# Side-chain swaps in a minibinder against dehydrogenase/reductase SDR family member 11

The target is dehydrogenase/reductase SDR family member 11 from Araneoidea.

Target sequence: MCKQDISEVNVMALCICSRKAVKLMREKDIDDGQIIHISSIGGHRMPTANFLGANFYCGTKFMVKALTEGLRKELKALKSRIRIASVSPGLVETQFLDSYLKNNTIKPADVYASLEALSTKDIADSVTYIMSAPPHVEIHDLLVLPVQEG

Starting binder: DPEDRLKTREQRTKEVSAEEVRDLLADSLAAVARASEGDGDLIMVVVSRTKDGRYNVSIMVVVVVDDDDDQ

Backbone model:
């Protein structure tokens, strides 16, 4: 079940894409831009629902969080005012569960009926909150969960 | 090369007012969530404020391409 190739590329994807975004902003003389990564509760804790690959997936999300901190330090060394933030949501109503539960008697509708999941609007509100912070304030991470999620 | 295995599946860039930002983000994230096949995708929002008080907002979805040549 270990997906070493996928996990290495996922971690590298954050670094590569974030570095490209910083380069583009600096080339355009944008010194107050912000990069906001949509992460996961998996970078904070193991999910209560057990599914295949959850342990390794969460490990990669913790690594992403550590590397994001490193990138922030690099920006500070460059005296950049570019900010980096993350939104780490819990359960969100998406099509992900449809593909995940292919062989399971538990259906996505049953999961959503058992608790009120976050919507993409809730995620957008979190991103907007981060965007509206004054330029001297860097919000590092918002962990956002449905109130009914453990 | 790890960069050769990354593909930008979706990128949306718009200049919007502060009042429009939340709806743009909600619509874009909903579209991305419907298209996503898993939780391995990188979703990143890059934003800056323009001089007239608007926002340049880019939403990027980057996926890992693990296809060899079986296409």
């Amino acid at each position: 079940m270990c997906k070493q190739d996928i996990s290495e590329v996922n971690v590298m994807a954050l670094c590569i894409c974030s570095r490209k975004a910083v380069k583009l902003m600096r080339e355009k003389d944008i010194d107050d831009g912000q990069i906001i990564h949509i992460s996961s509760i998996g970078g904070h804790r193991m999910p209560t629902a057990n599914f295949l690959g959850a342990n390794f997936y969460c490990g990669t999300k913790f690594m992403v969080k550590a590397l994001t901190e490193g990138l922030r330090k690099e920006l500070k060394a460059l005296k950049s005012r570019i900010r980096i933030a993350s939104v780490s949501p819990g359960l969100v109503e998406t099509q992900f569960l449809d593909s995940y539960l292919k062989n399971n008697t538990i259906k996505p509708a049953d999961v959503y009926a058992s608790l009120e999941a976050l919507s993409t609007k809730d995620i957008a509100d979190s991103v907007t909150y981060i965007m509206s912070a004054p330029p001297h304030v860097e919000i590092h991470d918002l962990l956002v969960l449905p109130v009914q999620e453990g | 090369d790890p960069e050769d295995r990354l593909k930008t599946r979706e990128q949306r860039t718009k200049e919007v007012s502060a009042e429009e930002v939340r709806d743009l983000l909600a619509d874009s994230l909903a579209a991305v969530a419907r298209a996503s096949e898993g939780d391995g995708d990188l979703i990143m929002v890059v934003v800056s404020r323009t001089k007239d008080g608007r926002y340049n907002v880019s939403i990027m979805v980057v996926v890992v391409v693990d296809d060899d040549d079986d296409q």

Every structure here is a prediction, and every statement about binding is inferred from those structures without any measurement.

## The central strand and the binder's helix

The first mutant, V45->W in the binder's second strand, scores below the starting design. V45 makes a backbone hydrogen bond with target I36. Tryptophan keeps that bond and adds side-chain contact with target I36, I38 and V127, while binder V47 loses its side-chain contact with target Q34. The ring may be too bulky to sit here without disturbing the paired strands.

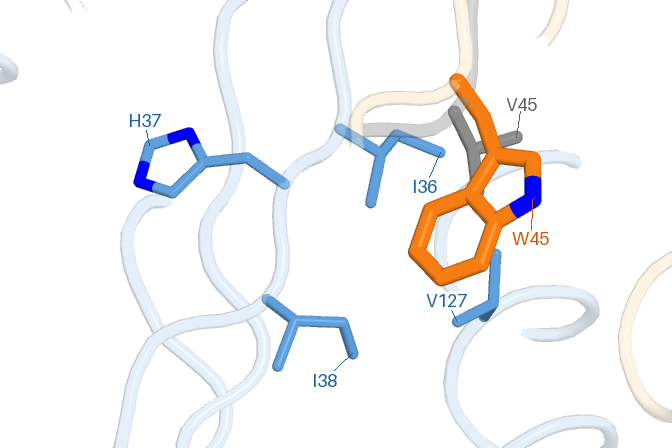
V45->W beside target I36, H37, I38 and V127, with the old side chain gray, the new one orange and target residues blue. Dashes in these pictures mark polar contacts in a single prediction; the text follows the consensus of the predictions, so the two can differ.

L29->K, in the binder's helix, is predicted to destabilize the complex. Leucine lies against target T120, I123 and A124, whereas lysine retains only T120. A charged tip is probably a poor match for this largely nonpolar patch.

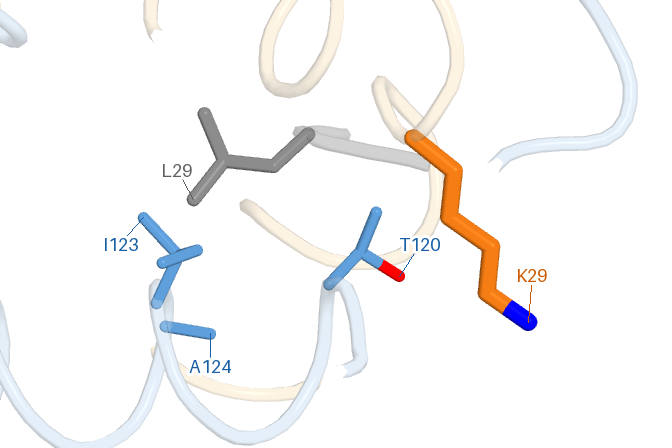
L29->K with target T120, I123 and A124.

With L25->H, one turn earlier, computed binding goes down sharply. L25 rests on target A124 and V127, and histidine loses V127. A flat, polar ring seems unable to replace an aliphatic side chain on this surface.

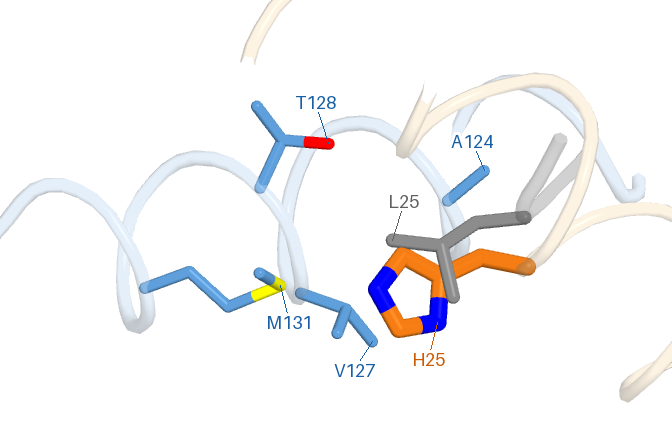
L25->H with target A124, V127, T128 and M131.

L25->P is also far inferior by the score. Proline makes no lasting target contact, and the salt bridge from binder R22 to target D125 disappears, as does the contact of binder A33 with target T94. Proline lacks the amide hydrogen that a helix needs, so distortion may spread beyond the swapped residue.

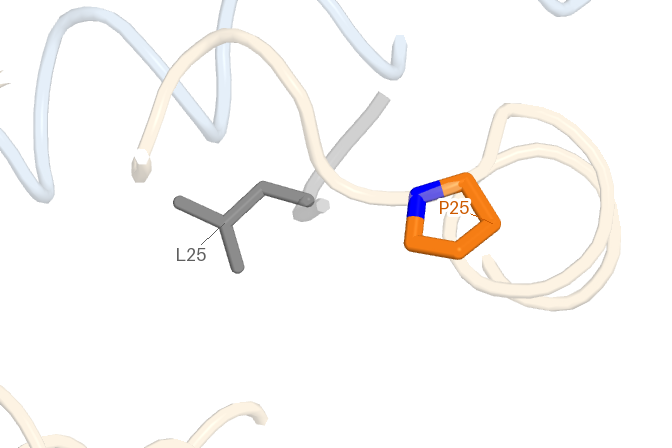
L25->P, with the old binder superimposed on the new pose and no target residue near enough to show.

The conservative swap L29->I is predicted to be deleterious. Isoleucine still meets target T120 and I123 but misses A124. It is as nonpolar as leucine and branches nearer the backbone, which suggests that shape also matters here.

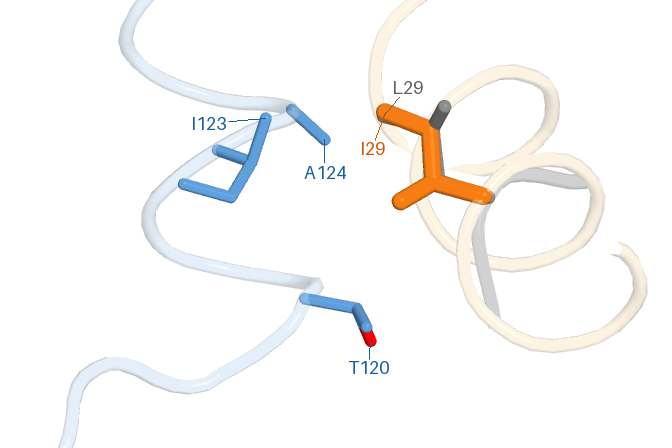
L29->I with target T120, I123 and A124.

## Interface edges and the helix face

E37->D, in a binder loop, is predicted to be neutral. Glutamate only grazes target S99, and aspartate brushes Q95, F96 and S99. The charge is conserved, and neither side chain engages firmly.

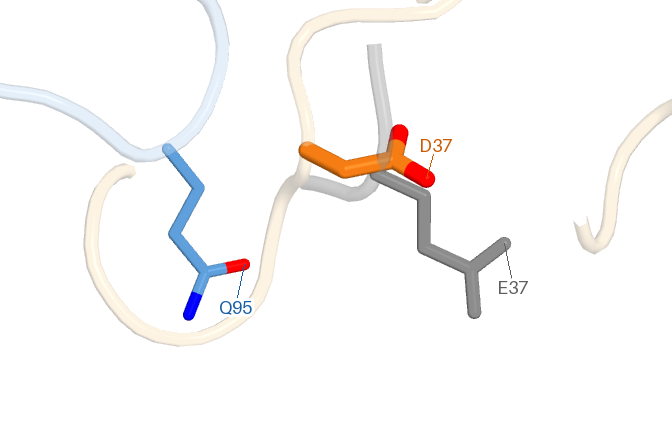
E37->D near target Q95.

Computed binding goes up with V64->L in the binder's third strand. Valine touches target V9, while the longer leucine also reaches D5, and binder V46 gains contact with target A21. The extra reach toward the target's N-terminal helix may account for the gain. This mutant becomes the current lead.

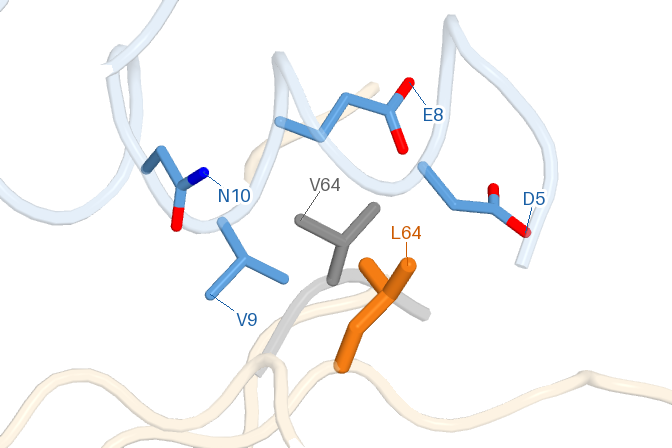
V64->L with target D5, E8, V9 and N10.

A mutant combining E3->F, A18->P, R22->Y and S36->L scores far below the current lead. F3 extends a contact with target I16 to V9 and M12, and L36, like the serine, stays marginal. In the binder's helix, P18 loses alanine's faint contacts, and Y22 gives up the salt bridge to target D125 and the contact with T128. The lost charge pair and the helical proline are both plausible causes, but neither is isolated.

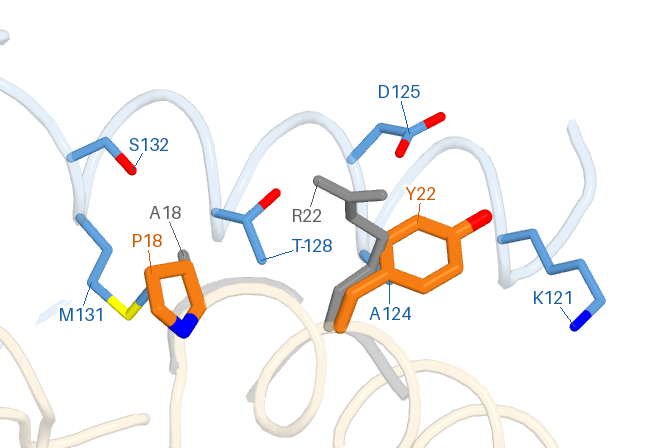
R22->Y and A18->P with target K121, A124, D125, T128, M131 and S132.

L29->D is predicted to destabilize the complex severely. In the current lead, leucine contacts target T120 and I123. Aspartate hydrogen-bonds to T120 but leaves I123, and that bond probably cannot repay the cost of placing a carboxylate against a nonpolar surface.

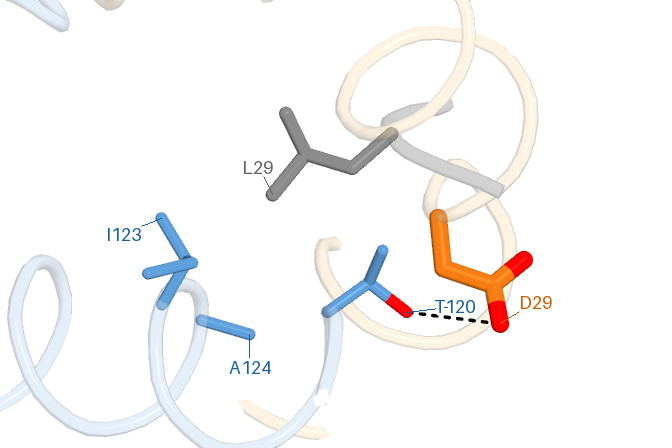
L29->D with target T120, I123 and A124.

The loop swap D39->N leaves computed binding about level. Aspartate skims target F96, and asparagine skims I6 instead. The charge appears to matter little at so loose a contact.

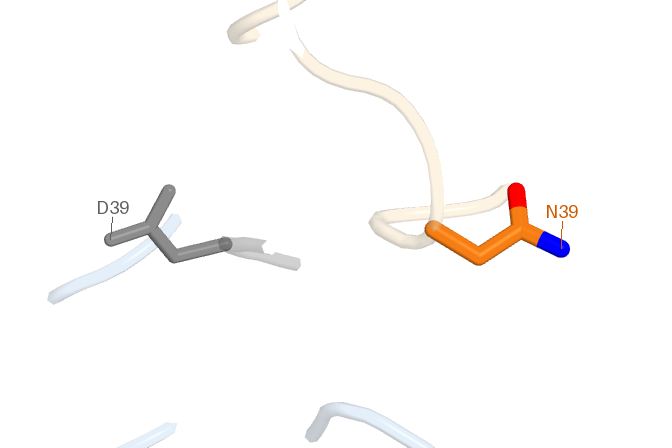
D39->N, with the old binder overlaid on the new pose and no target residue within drawing range.

Together, V21->Y, L25->R, R49->A and L64->M are predicted to be strongly deleterious. The pose shifts, and binder R22 loses its salt bridge. Y21 gains a hydrogen bond to the backbone of target M131, A49 loses arginine's bond to the backbone of S132, and M64 trades target D5 for A13. R25 no longer holds target A124 or V127, which echoes the earlier losses at position 25, although the blame cannot be assigned to one swap.

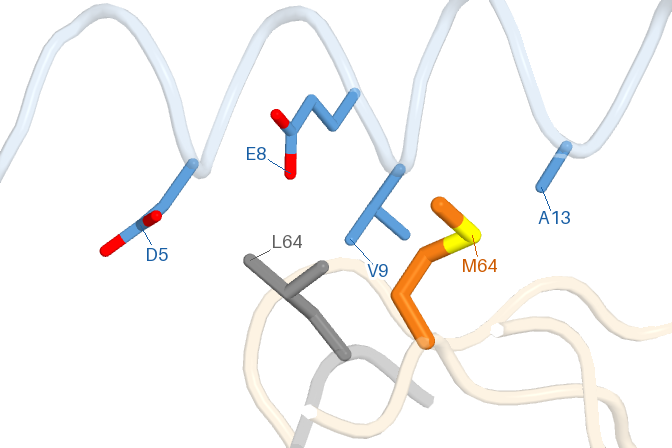
L64->M with target D5, E8, V9 and A13.

## The sheet face and the neighboring helix

L64->R scores about level with the current lead, and leucine stays. Arginine contacts target I6 in place of D5 and V9. Since it matches leucine, which outscores valine, length may count for more than hydrophobicity here.

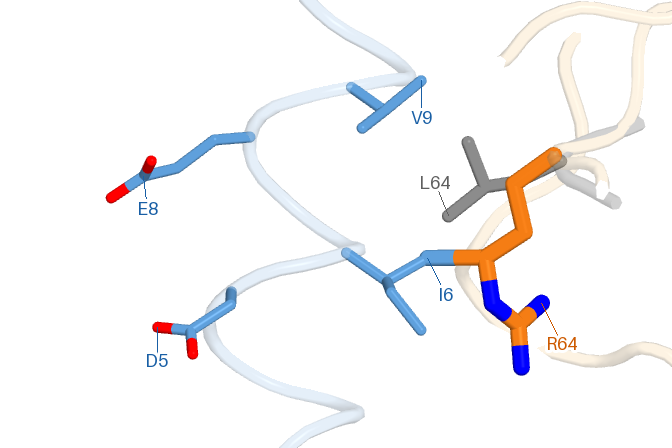
L64->R with target D5, I6, E8 and V9.

The combination A18->R, A30->E, L42->R and M44->A is predicted to be neutral. In the binder's second strand, R42 trades target A13, L14 and C17 for V9, and A44 keeps C17 but loses S18, I35 and H37. In its helix, R18 settles against target T128 and M131, and E30 hydrogen-bonds to T120. Binder E3 also gains a salt bridge to target R19. These gains may offset the thinner strand packing.

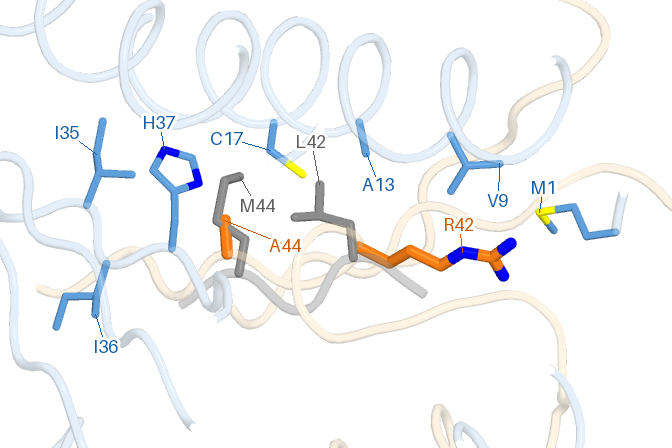
M44->A and L42->R with target V9, A13, C17, I35, I36 and H37.

Computed binding hardly moves with A30->R, G40->V, N56->D and V62->A. R30 lies against target T120 and hydrogen-bonds to it, where alanine scarcely touches it. Positions 40 and 56 have no lasting target contact before or after, and position 62 remains marginal near target A13. These sites appear tolerant, at least in combination.

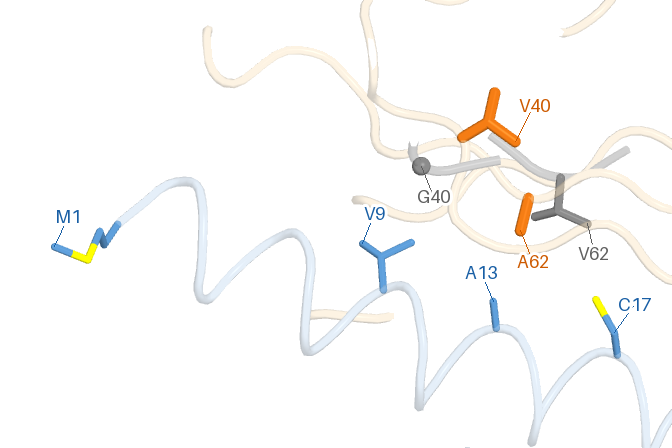
V62->A and G40->V with target M1, V9, A13 and C17.

The mutant carrying R9->E, L25->I, D39->N and Y55->W is superior by the score and becomes the current lead, with all four swaps carried forward. I25 preserves leucine's contacts with target A124 and V127, and W55 lies on target M131 as tyrosine does. Position 9 stays off the target, and N39, neutral on its own, remains peripheral. The binder's second strand also rearranges: L42 turns from target A13 and L14 to I38, while I43 does the reverse. The contacts do not reveal which swap is responsible.

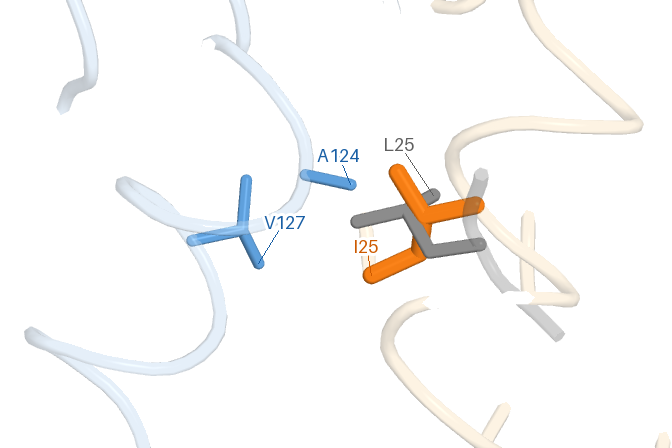
L25->I with target A124 and V127.

Computed binding goes down with T8->I, V21->L, L42->V and M44->Y. I8 gains target I16, and L21 keeps M131. V42 leaves target I38 for V9 and A13, while Y44 adds A13 and I35 but loses S18. Binder I43 loses target A13 and L14, and binder D41 loses its hydrogen bond to target N10. The reshaped strand may fit less well, though no swap is tested alone.

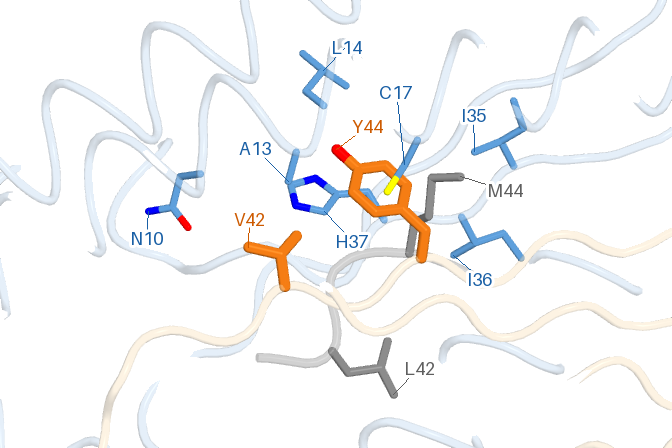
M44->Y and L42->V with target N10, A13, L14, C17, I35, I36 and H37.

A33->L, in the binder's helix, scores below the current lead. Both side chains touch target T94, so the added bulk brings no new partner. The hydrogen bond from binder D41 to target N10 is lost, and binder L42 moves from target I38 to A13, L14 and C17. The larger residue may nudge the neighboring strand out of place.

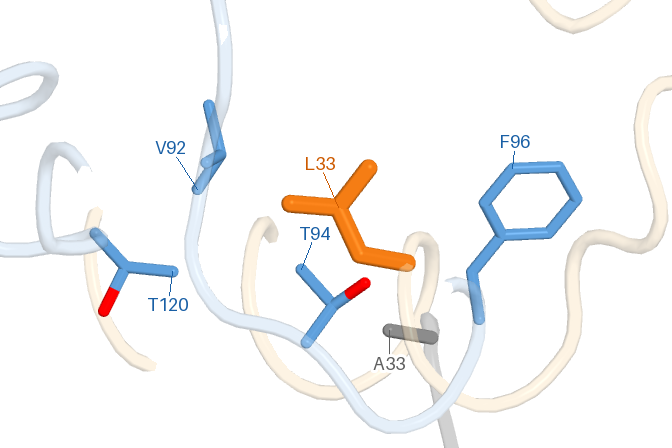
A33->L with target V92, T94, F96 and T120.

## What the target favors

The best design carries R9->E, L25->I, D39->N, Y55->W and V64->L. It scores far above the starting design, and its interface is predicted with confidence.

Final binder: DPEDRLKTEEQRTKEVSAEEVRDLIADSLAAVARASEGNGDLIMVVVSRTKDGRWNVSIMVVVLVDDDDDQ

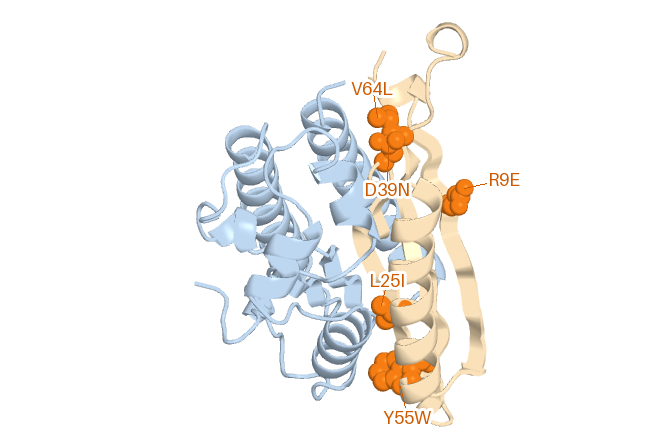
The final complex, with the target pale blue, the binder pale orange and side chains that differ from the start as orange spheres.

The predictions favor a binder strand whose I43, V45 and V47 pair through the backbone with target I38, I36 and Q34. Valine is preferred to tryptophan at position 45. Binder I43 and M44 also cover the target helix around A13, L14, C17 and S18, although a mutant with alanine at 44 and other swaps holds level. At position 64, a side chain longer than valine, either leucine or arginine, suits the target's N-terminal helix.

The clearest demands come from the target helix spanning T120 to M131. It favors leucine or isoleucine at binder position 25, against A124 and V127, and leucine over every tested alternative at 29, against T120 and I123. Every lead also keeps binder R22 paired with target D125, and V21 and an aromatic residue at 55 against target M131.

The predictions argue against polar or charged residues at binder positions 25 and 29, proline in the helix, and added bulk at 33 or 45. Loop positions 37 and 39 accept conservative swaps with little computed effect.